Tuning a nanobody against a clostridial FeS cluster biogenesis protein

The starting design is a nanobody that rests all three CDR loops and part of its framework against an FeS cluster biogenesis domain-containing protein from Clostridia. All structures and binding effects here are model predictions, and experiments might show otherwise.

Target: MLDWIETRPIVKALLENERNSNSGKYNGERCFLTAYQIAILVDKENPEVRGKLPIGGKGVGPDSFSRQIAWHLSQEIDGEYFEGKLEIGFFSQSGLEDFTFDGGHQPSLNEFSMFRLREI

Starting nanobody: QVQLVESGGGLVQAGGTLKLSCAASGSTEGIYIMAWYRQAPGKQRELVASIFDDGDTMYADSVKGRFTISKDNAENTLYLRMNSLKPEDTAVYYCKALRVYRGEQAVYWGQGTQVTVSS

A model of the two together, with the target as the first chain:
Amino acid sequence: MLDWIETRPIVKALLENERNSNSGKYNGERCFLTAYQIAILVDKENPEVRGKLPIGGKGVGPDSFSRQIAWHLSQEIDGEYFEGKLEIGFFSQSGLEDFTFDGGHQPSLNEFSMFRLREI
Amino acid sequence: QVQLVESGGGLVQAGGTLKLSCAASGSTEGIYIMAWYRQAPGKQRELVASIFDDGDTMYADSVKGRFTISKDNAENTLYLRMNSLKPEDTAVYYCKALRVYRGEQAVYWGQGTQVTVSS
Repeated sequence: MLDWIETRPIVKALLENERNSNSGKYNGERCFLTAYQIAILVDKENPEVRGKLPIGGKGVGPDSFSRQIAWHLSQEIDGEYFEGKLEIGFFSQSGLEDFTFDGGHQPSLNEFSMFRLREI
Repeated sequence: QVQLVESGGGLVQAGGTLKLSCAASGSTEGIYIMAWYRQAPGKQRELVASIFDDGDTMYADSVKGRFTISKDNAENTLYLRMNSLKPEDTAVYYCKALRVYRGEQAVYWGQGTQVTVSS
């Protein structure tokens, strides 16, 4: 089981800082990140948090890092930690033949849930 | 609005089995995740098991191998089959649903059902 209390502030910071543009050329809105992207980005700077869990991807079981992040964030929608600002959406799987993430992995079905922290 | 009503709780001896039900009614289209939580006296409410709309399941380590979550989509009813019950499983069990539908997201909770496991 992922240590969610340790992982949660790292995920929150990631969601707070991911924006459509850092240069001000675009609308600057906070972006949605898929659970799979969140897992990759957290692991990149905080590999100890993932520990022995596989990061995720097609053919990986429900005990993956990305799946546990999706699970925990989905449960936090009404929680106090994200102050009611956590928003869930679903990234379409249609037409993803040439779409890859860092490391060349394809996400599994439930790794296409995506999350954002609303500012209002 | 979604209404969730739990049932199936009761008193059982250690090693026993119970099956909890959570009947969902109302605007149930778009329920993405349903889950069972439990809260023992003096403790924080904890996640026990969840099931996604594609049927995929997740379990807390403390119940893995003993509890099985399932859903009857035709009856909009969530189940928790609890085998090999221990006194530590004594708690009020709550049903939770996350609905995501037409740009809205909402969380619903049931009233809870008491499970008591005697040693």

Numbering runs sequentially along each chain, without an antibody scheme. The binder's Y37, L47, S50 and K96 gather around a target helix carrying W71 and Q75, with D78 just beyond it. CDR2 reaches the target's R67, L109 and N110, while CDR1 and CDR3 together cover its hydrophobic I77, I88 and F90.

Round 1 combines D54->L, D56->H, K96->N and V107->I, and scores far below the start. The swaps remove side chains that hydrogen-bonded to the target's N110 and Q75 and formed salt bridges with its R67 and D78. The variant cannot be placed reliably, and no single swap can be blamed.

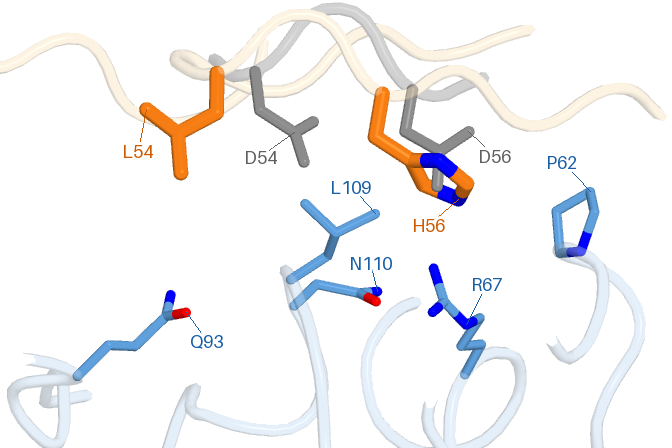
D56->H and D54->L near target R67, L109 and N110, with old side chains gray, new ones orange and target residues blue. Here and below, any dashes link polar atoms that lie close in one sampled model; the text follows the consensus of the predictions, so the two can differ.

Round 2 tries V100->F, and the predicted effect is negative. Valine lies against the target's I88 and F90; phenylalanine keeps both and adds G89. The contacts don't explain the drop, though the ring may be too bulky for this strand surface.

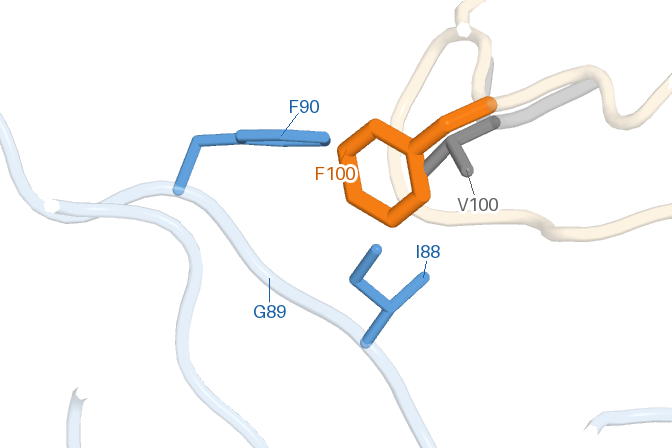
V100->F beside target I88, G89 and F90.

With S50->N, F52->L, D56->L and V107->G, round 3 is expected to give a weaker binder. N50 still hydrogen-bonds to target W71, but L52 loses that ring, the salt bridge to target R67 disappears, and glycine has no side chain to cover target I77. Thinner packing is a plausible cause.

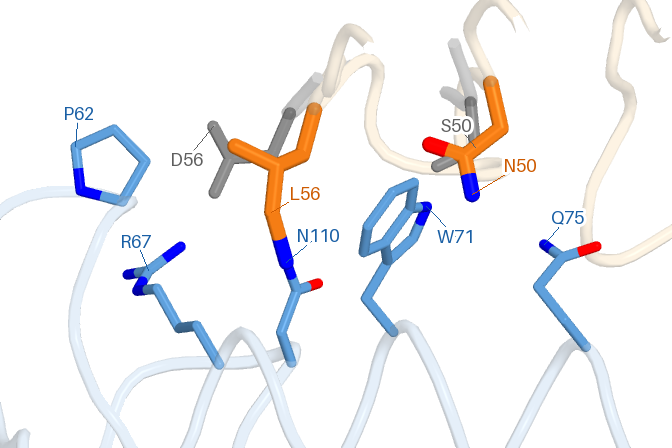
D56->L and S50->N with target R67, W71 and N110.

Round 4 isolates D56->L, which scores level with the start. Leucine trades the salt bridge with target R67 for nonpolar contact with P62 and R67, so that charge pair appears replaceable.

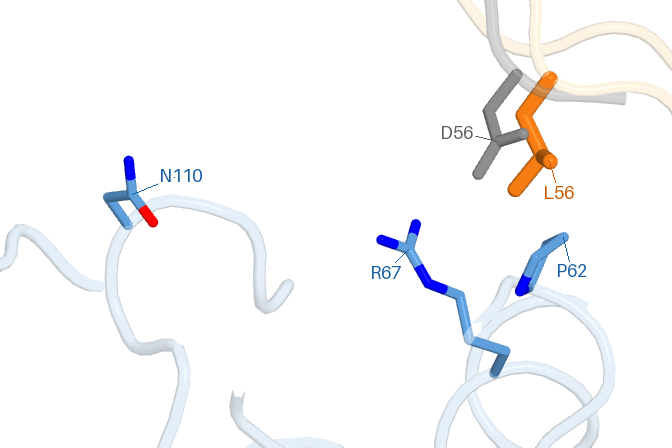
D56->L among target P62, R67 and N110.

Round 5 brings I33->L, F52->Y and D56->S, and scores above the start, becoming the current lead. L33 settles against target S74, while S56 only grazes target R67. Like the phenylalanine before it, Y52 leans on target W71, but it also hydrogen-bonds to that residue's backbone and to S74. Those bonds may help, although the three swaps share the credit.

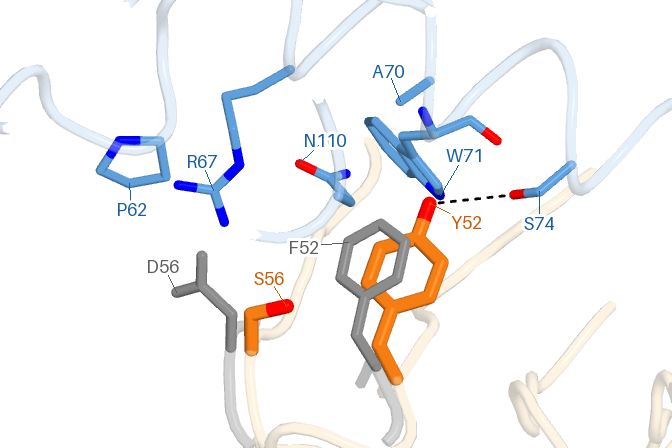
F52->Y and D56->S with target R67, W71, S74 and N110.

For round 6's D54->F, Y59->F and K96->Q, the predicted effect is strongly negative. Neither phenylalanine finds a lasting partner. K96 bonded to both the backbone and side chain of target Q75, whereas the shorter, neutral glutamine holds only the side chain, which may loosen the grip on the helix.

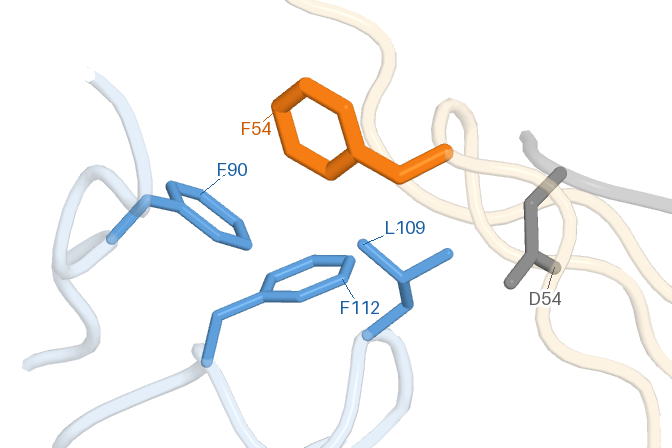
D54->F with target F90, L109 and F112.

Round 7 makes Y32->L, A35->E, D54->T and S56->D, and scores below the current lead. D56 restores the salt bridge to target R67, but L32 keeps only F90 of the target's I88 and F90 pair, and binder Y37 loses its bond to target Q75. The losses seem to outweigh the recovered bridge.

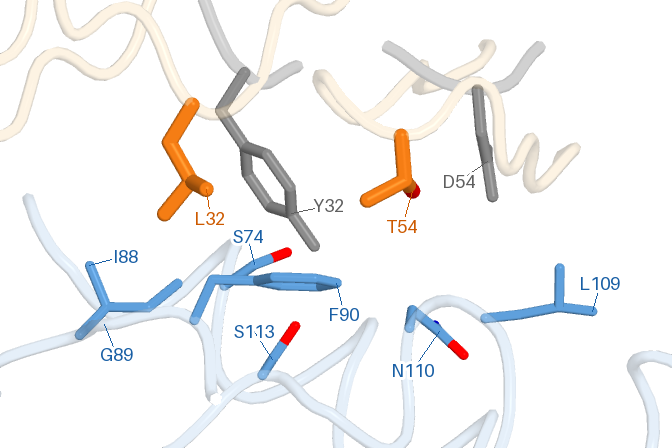
Y32->L and D54->T with target I88, F90, L109 and N110.

A106->S, in round 8, leaves the prediction essentially unchanged and is not kept. Alanine only brushed target D78, and serine makes no persistent contact.

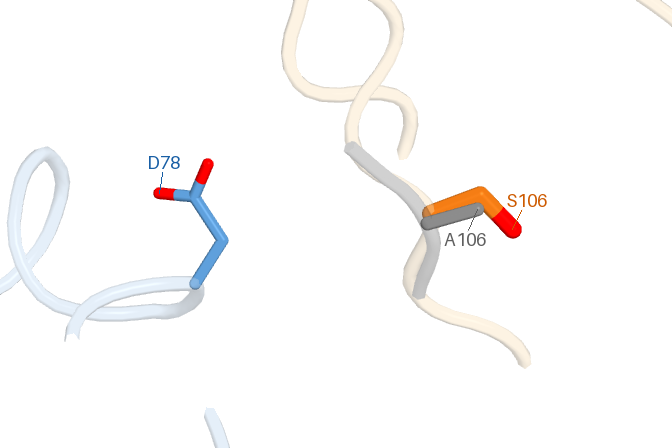
A106->S near target D78.

Round 9 joins E29->S, D53->N and E104->K with A106->S. The predicted effect is positive, and all four enter the current lead. None of the new residues holds the target, and binder Y52 loses its bonds to target W71 and S74, sitting at N110 instead, so direct contacts offer no clear explanation. Since A106->S alone was neutral, one inference is that shedding three acidic side chains suits a target with a net negative charge.

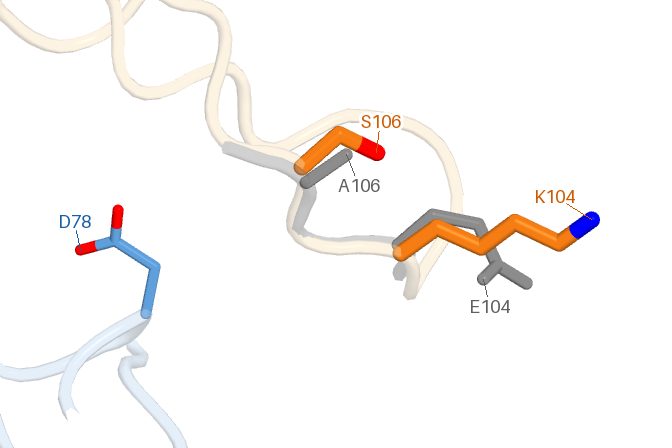
A106->S and E104->K with target D78.

Round 10 tests K96->D alone, and the variant is expected to be a much weaker binder. Lysine hydrogen-bonded to target Q75 and paired with D78; with aspartate, no dependable binding arrangement emerges. Its short, negative side chain probably misses Q75 and repels D78.

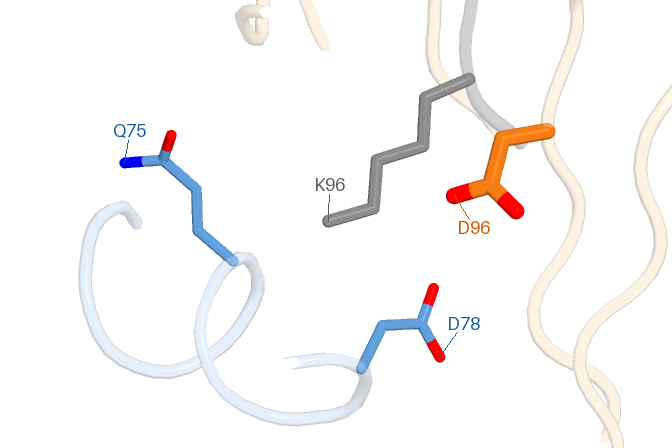
K96->D beside target Q75 and D78.

T57->V, L98->V, Q105->L and V107->D make up round 11, which scores far below the current lead. The variant's placement is uncertain, so only the old contacts offer clues. Leucine cannot reproduce Q105's hydrogen bonds to the target backbone at L86 and I88, and D107 would put a negative charge where valine met target I77 and D78.

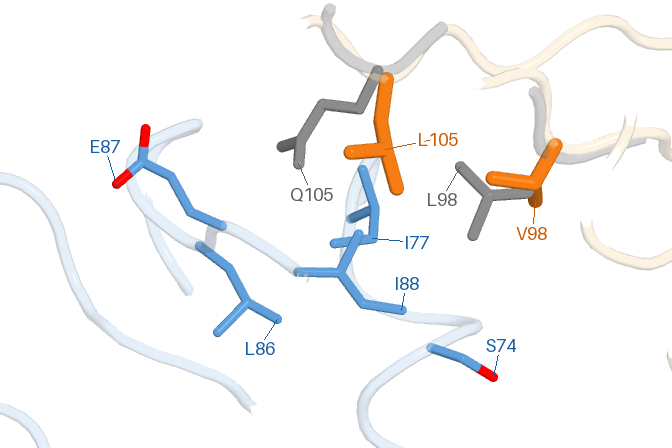
Q105->L and L98->V, overlaid on the earlier design's pose, with target I77, L86 and I88.

Round 12 applies Y52->F and scores below the current lead. Without its hydroxyl, the ring gives up the hydrogen bond and packing with target N110 and rests on W71 instead. Binder M58 also slips away from target P62 and R67, so the cost may extend beyond one bond.

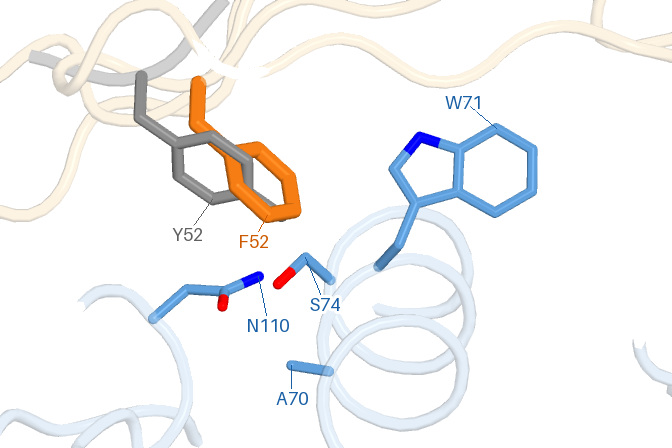
Y52->F with target A70, W71, S74 and N110.

In round 13, Y52->M, S56->D, K104->R and V107->T have a large negative predicted effect. M52 touches target N110 without tyrosine's hydrogen bond, and the more polar T107 loses target I77. R104 stays clear of the interface. D56 regains the salt bridge to target R67, which again fails to rescue a combination.

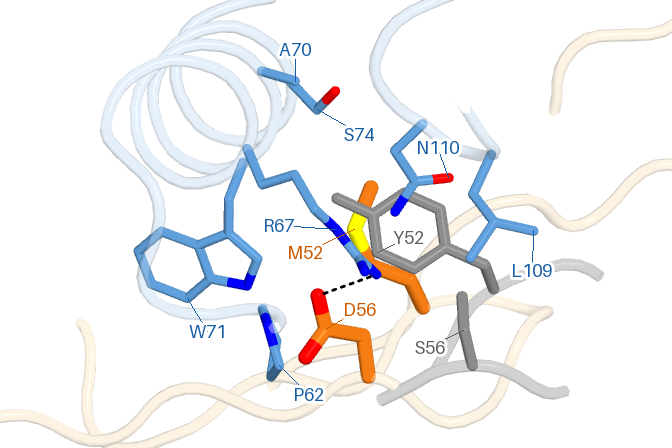
Y52->M and S56->D with target R67, W71, L109 and N110.

Round 14 introduces A35->S, which is expected to make a stronger binder and joins the current lead. Alanine scarcely reached target Q75, whereas serine hydrogen-bonds to it. The hydroxyl probably helps by giving that glutamine another partner with little added bulk. Binder V100 and Q105 also gain contact with target I88.

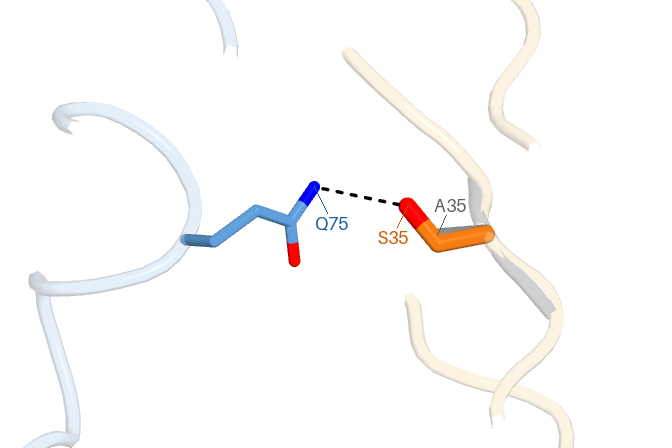
A35->S beside target Q75.

Round 15, V100->T, scores about even with the current lead, so valine stays. Threonine keeps target F90 and lets go of I88. Taken with round 2, this suggests that compact size matters more here than strict hydrophobicity.

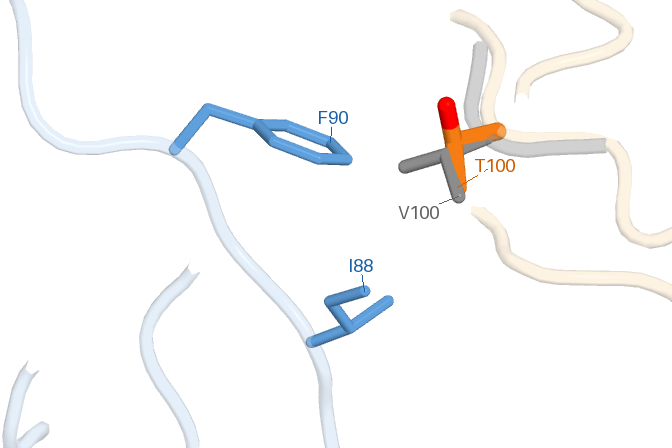
V100->T beside target I88 and F90.

Round 16 repeats Y52->F, now with S35 present, and the predicted effect is neutral; tyrosine is retained. The hydrogen bond goes again, but this time phenylalanine touches both target W71 and N110. The hydroxyl's value apparently depends on the rest of the design.

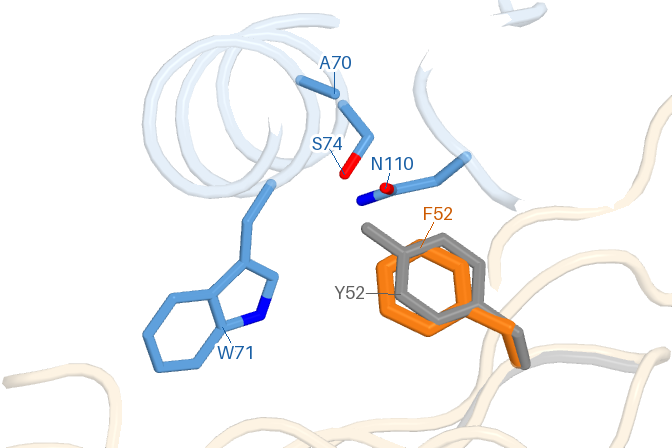
Y52->F in the S35 design, with target A70, W71, S74 and N110.

Round 17 combines Y52->I, D54->L and T57->M, giving what is expected to be a far weaker binder. L54 gains contact with target L109, but I52 leaves target N110 for W71, which M57 only skims. Meanwhile, binder L47 loses its packing with that tryptophan and binder S50 its hydrogen bond, suggesting that the swaps together disturb the fit around the helix.

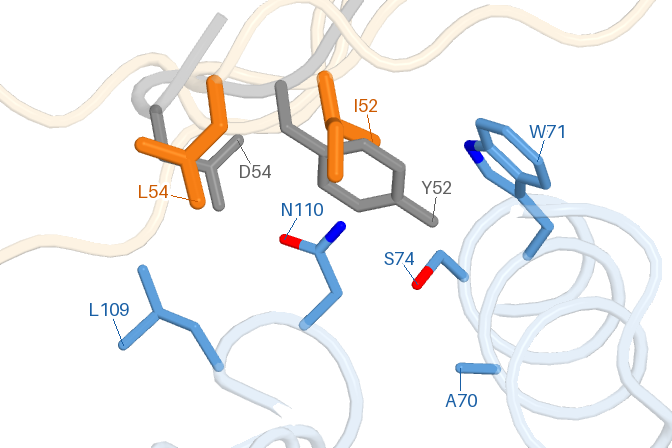
Y52->I and D54->L with target W71, L109 and N110.

The best design overall is the one from round 14, which scores far above the start. It carries E29->S, I33->L, A35->S, F52->Y, D53->N, D56->S, E104->K and A106->S, and its interface is predicted with confidence.

Final nanobody: QVQLVESGGGLVQAGGTLKLSCAASGSTSGIYLMSWYRQAPGKQRELVASIYNDGSTMYADSVKGRFTISKDNAENTLYLRMNSLKPEDTAVYYCKALRVYRGKQSVYWGQGTQVTVSS

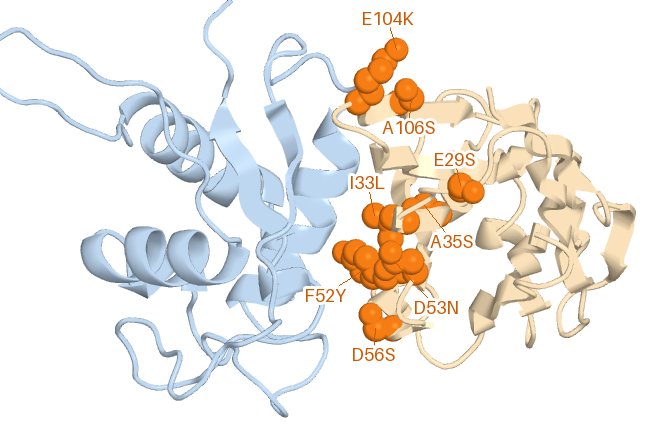
The final complex, with the target pale blue, the binder pale orange and side chains that differ from the start as orange spheres.

The predictions favor a binder that surrounds the target's Q75 with hydrogen-bonding partners, here S35, Y37, S50 and K96, with the lysine also answering the charge of target D78. Around that polar center, the binder's nonpolar L47 and M58 cover target W71, its L98 and V107 cover target I77, and its Y32 and a compact residue at 100 meet the target strand around F90. Binder Q105 supplies an amide for that strand's backbone.

At binder position 52 the predictions favor an aromatic ring, with tyrosine matching or beating phenylalanine, though nonaromatic residues were tried only in combinations. Position 56 needs no salt bridge, and fewer acidic residues outside the contact surface may help. The clearest things to avoid are an acid at 96 and a large ring at 100; more tentatively, the predictions also disfavor stripping away the nonpolar cover over target I77.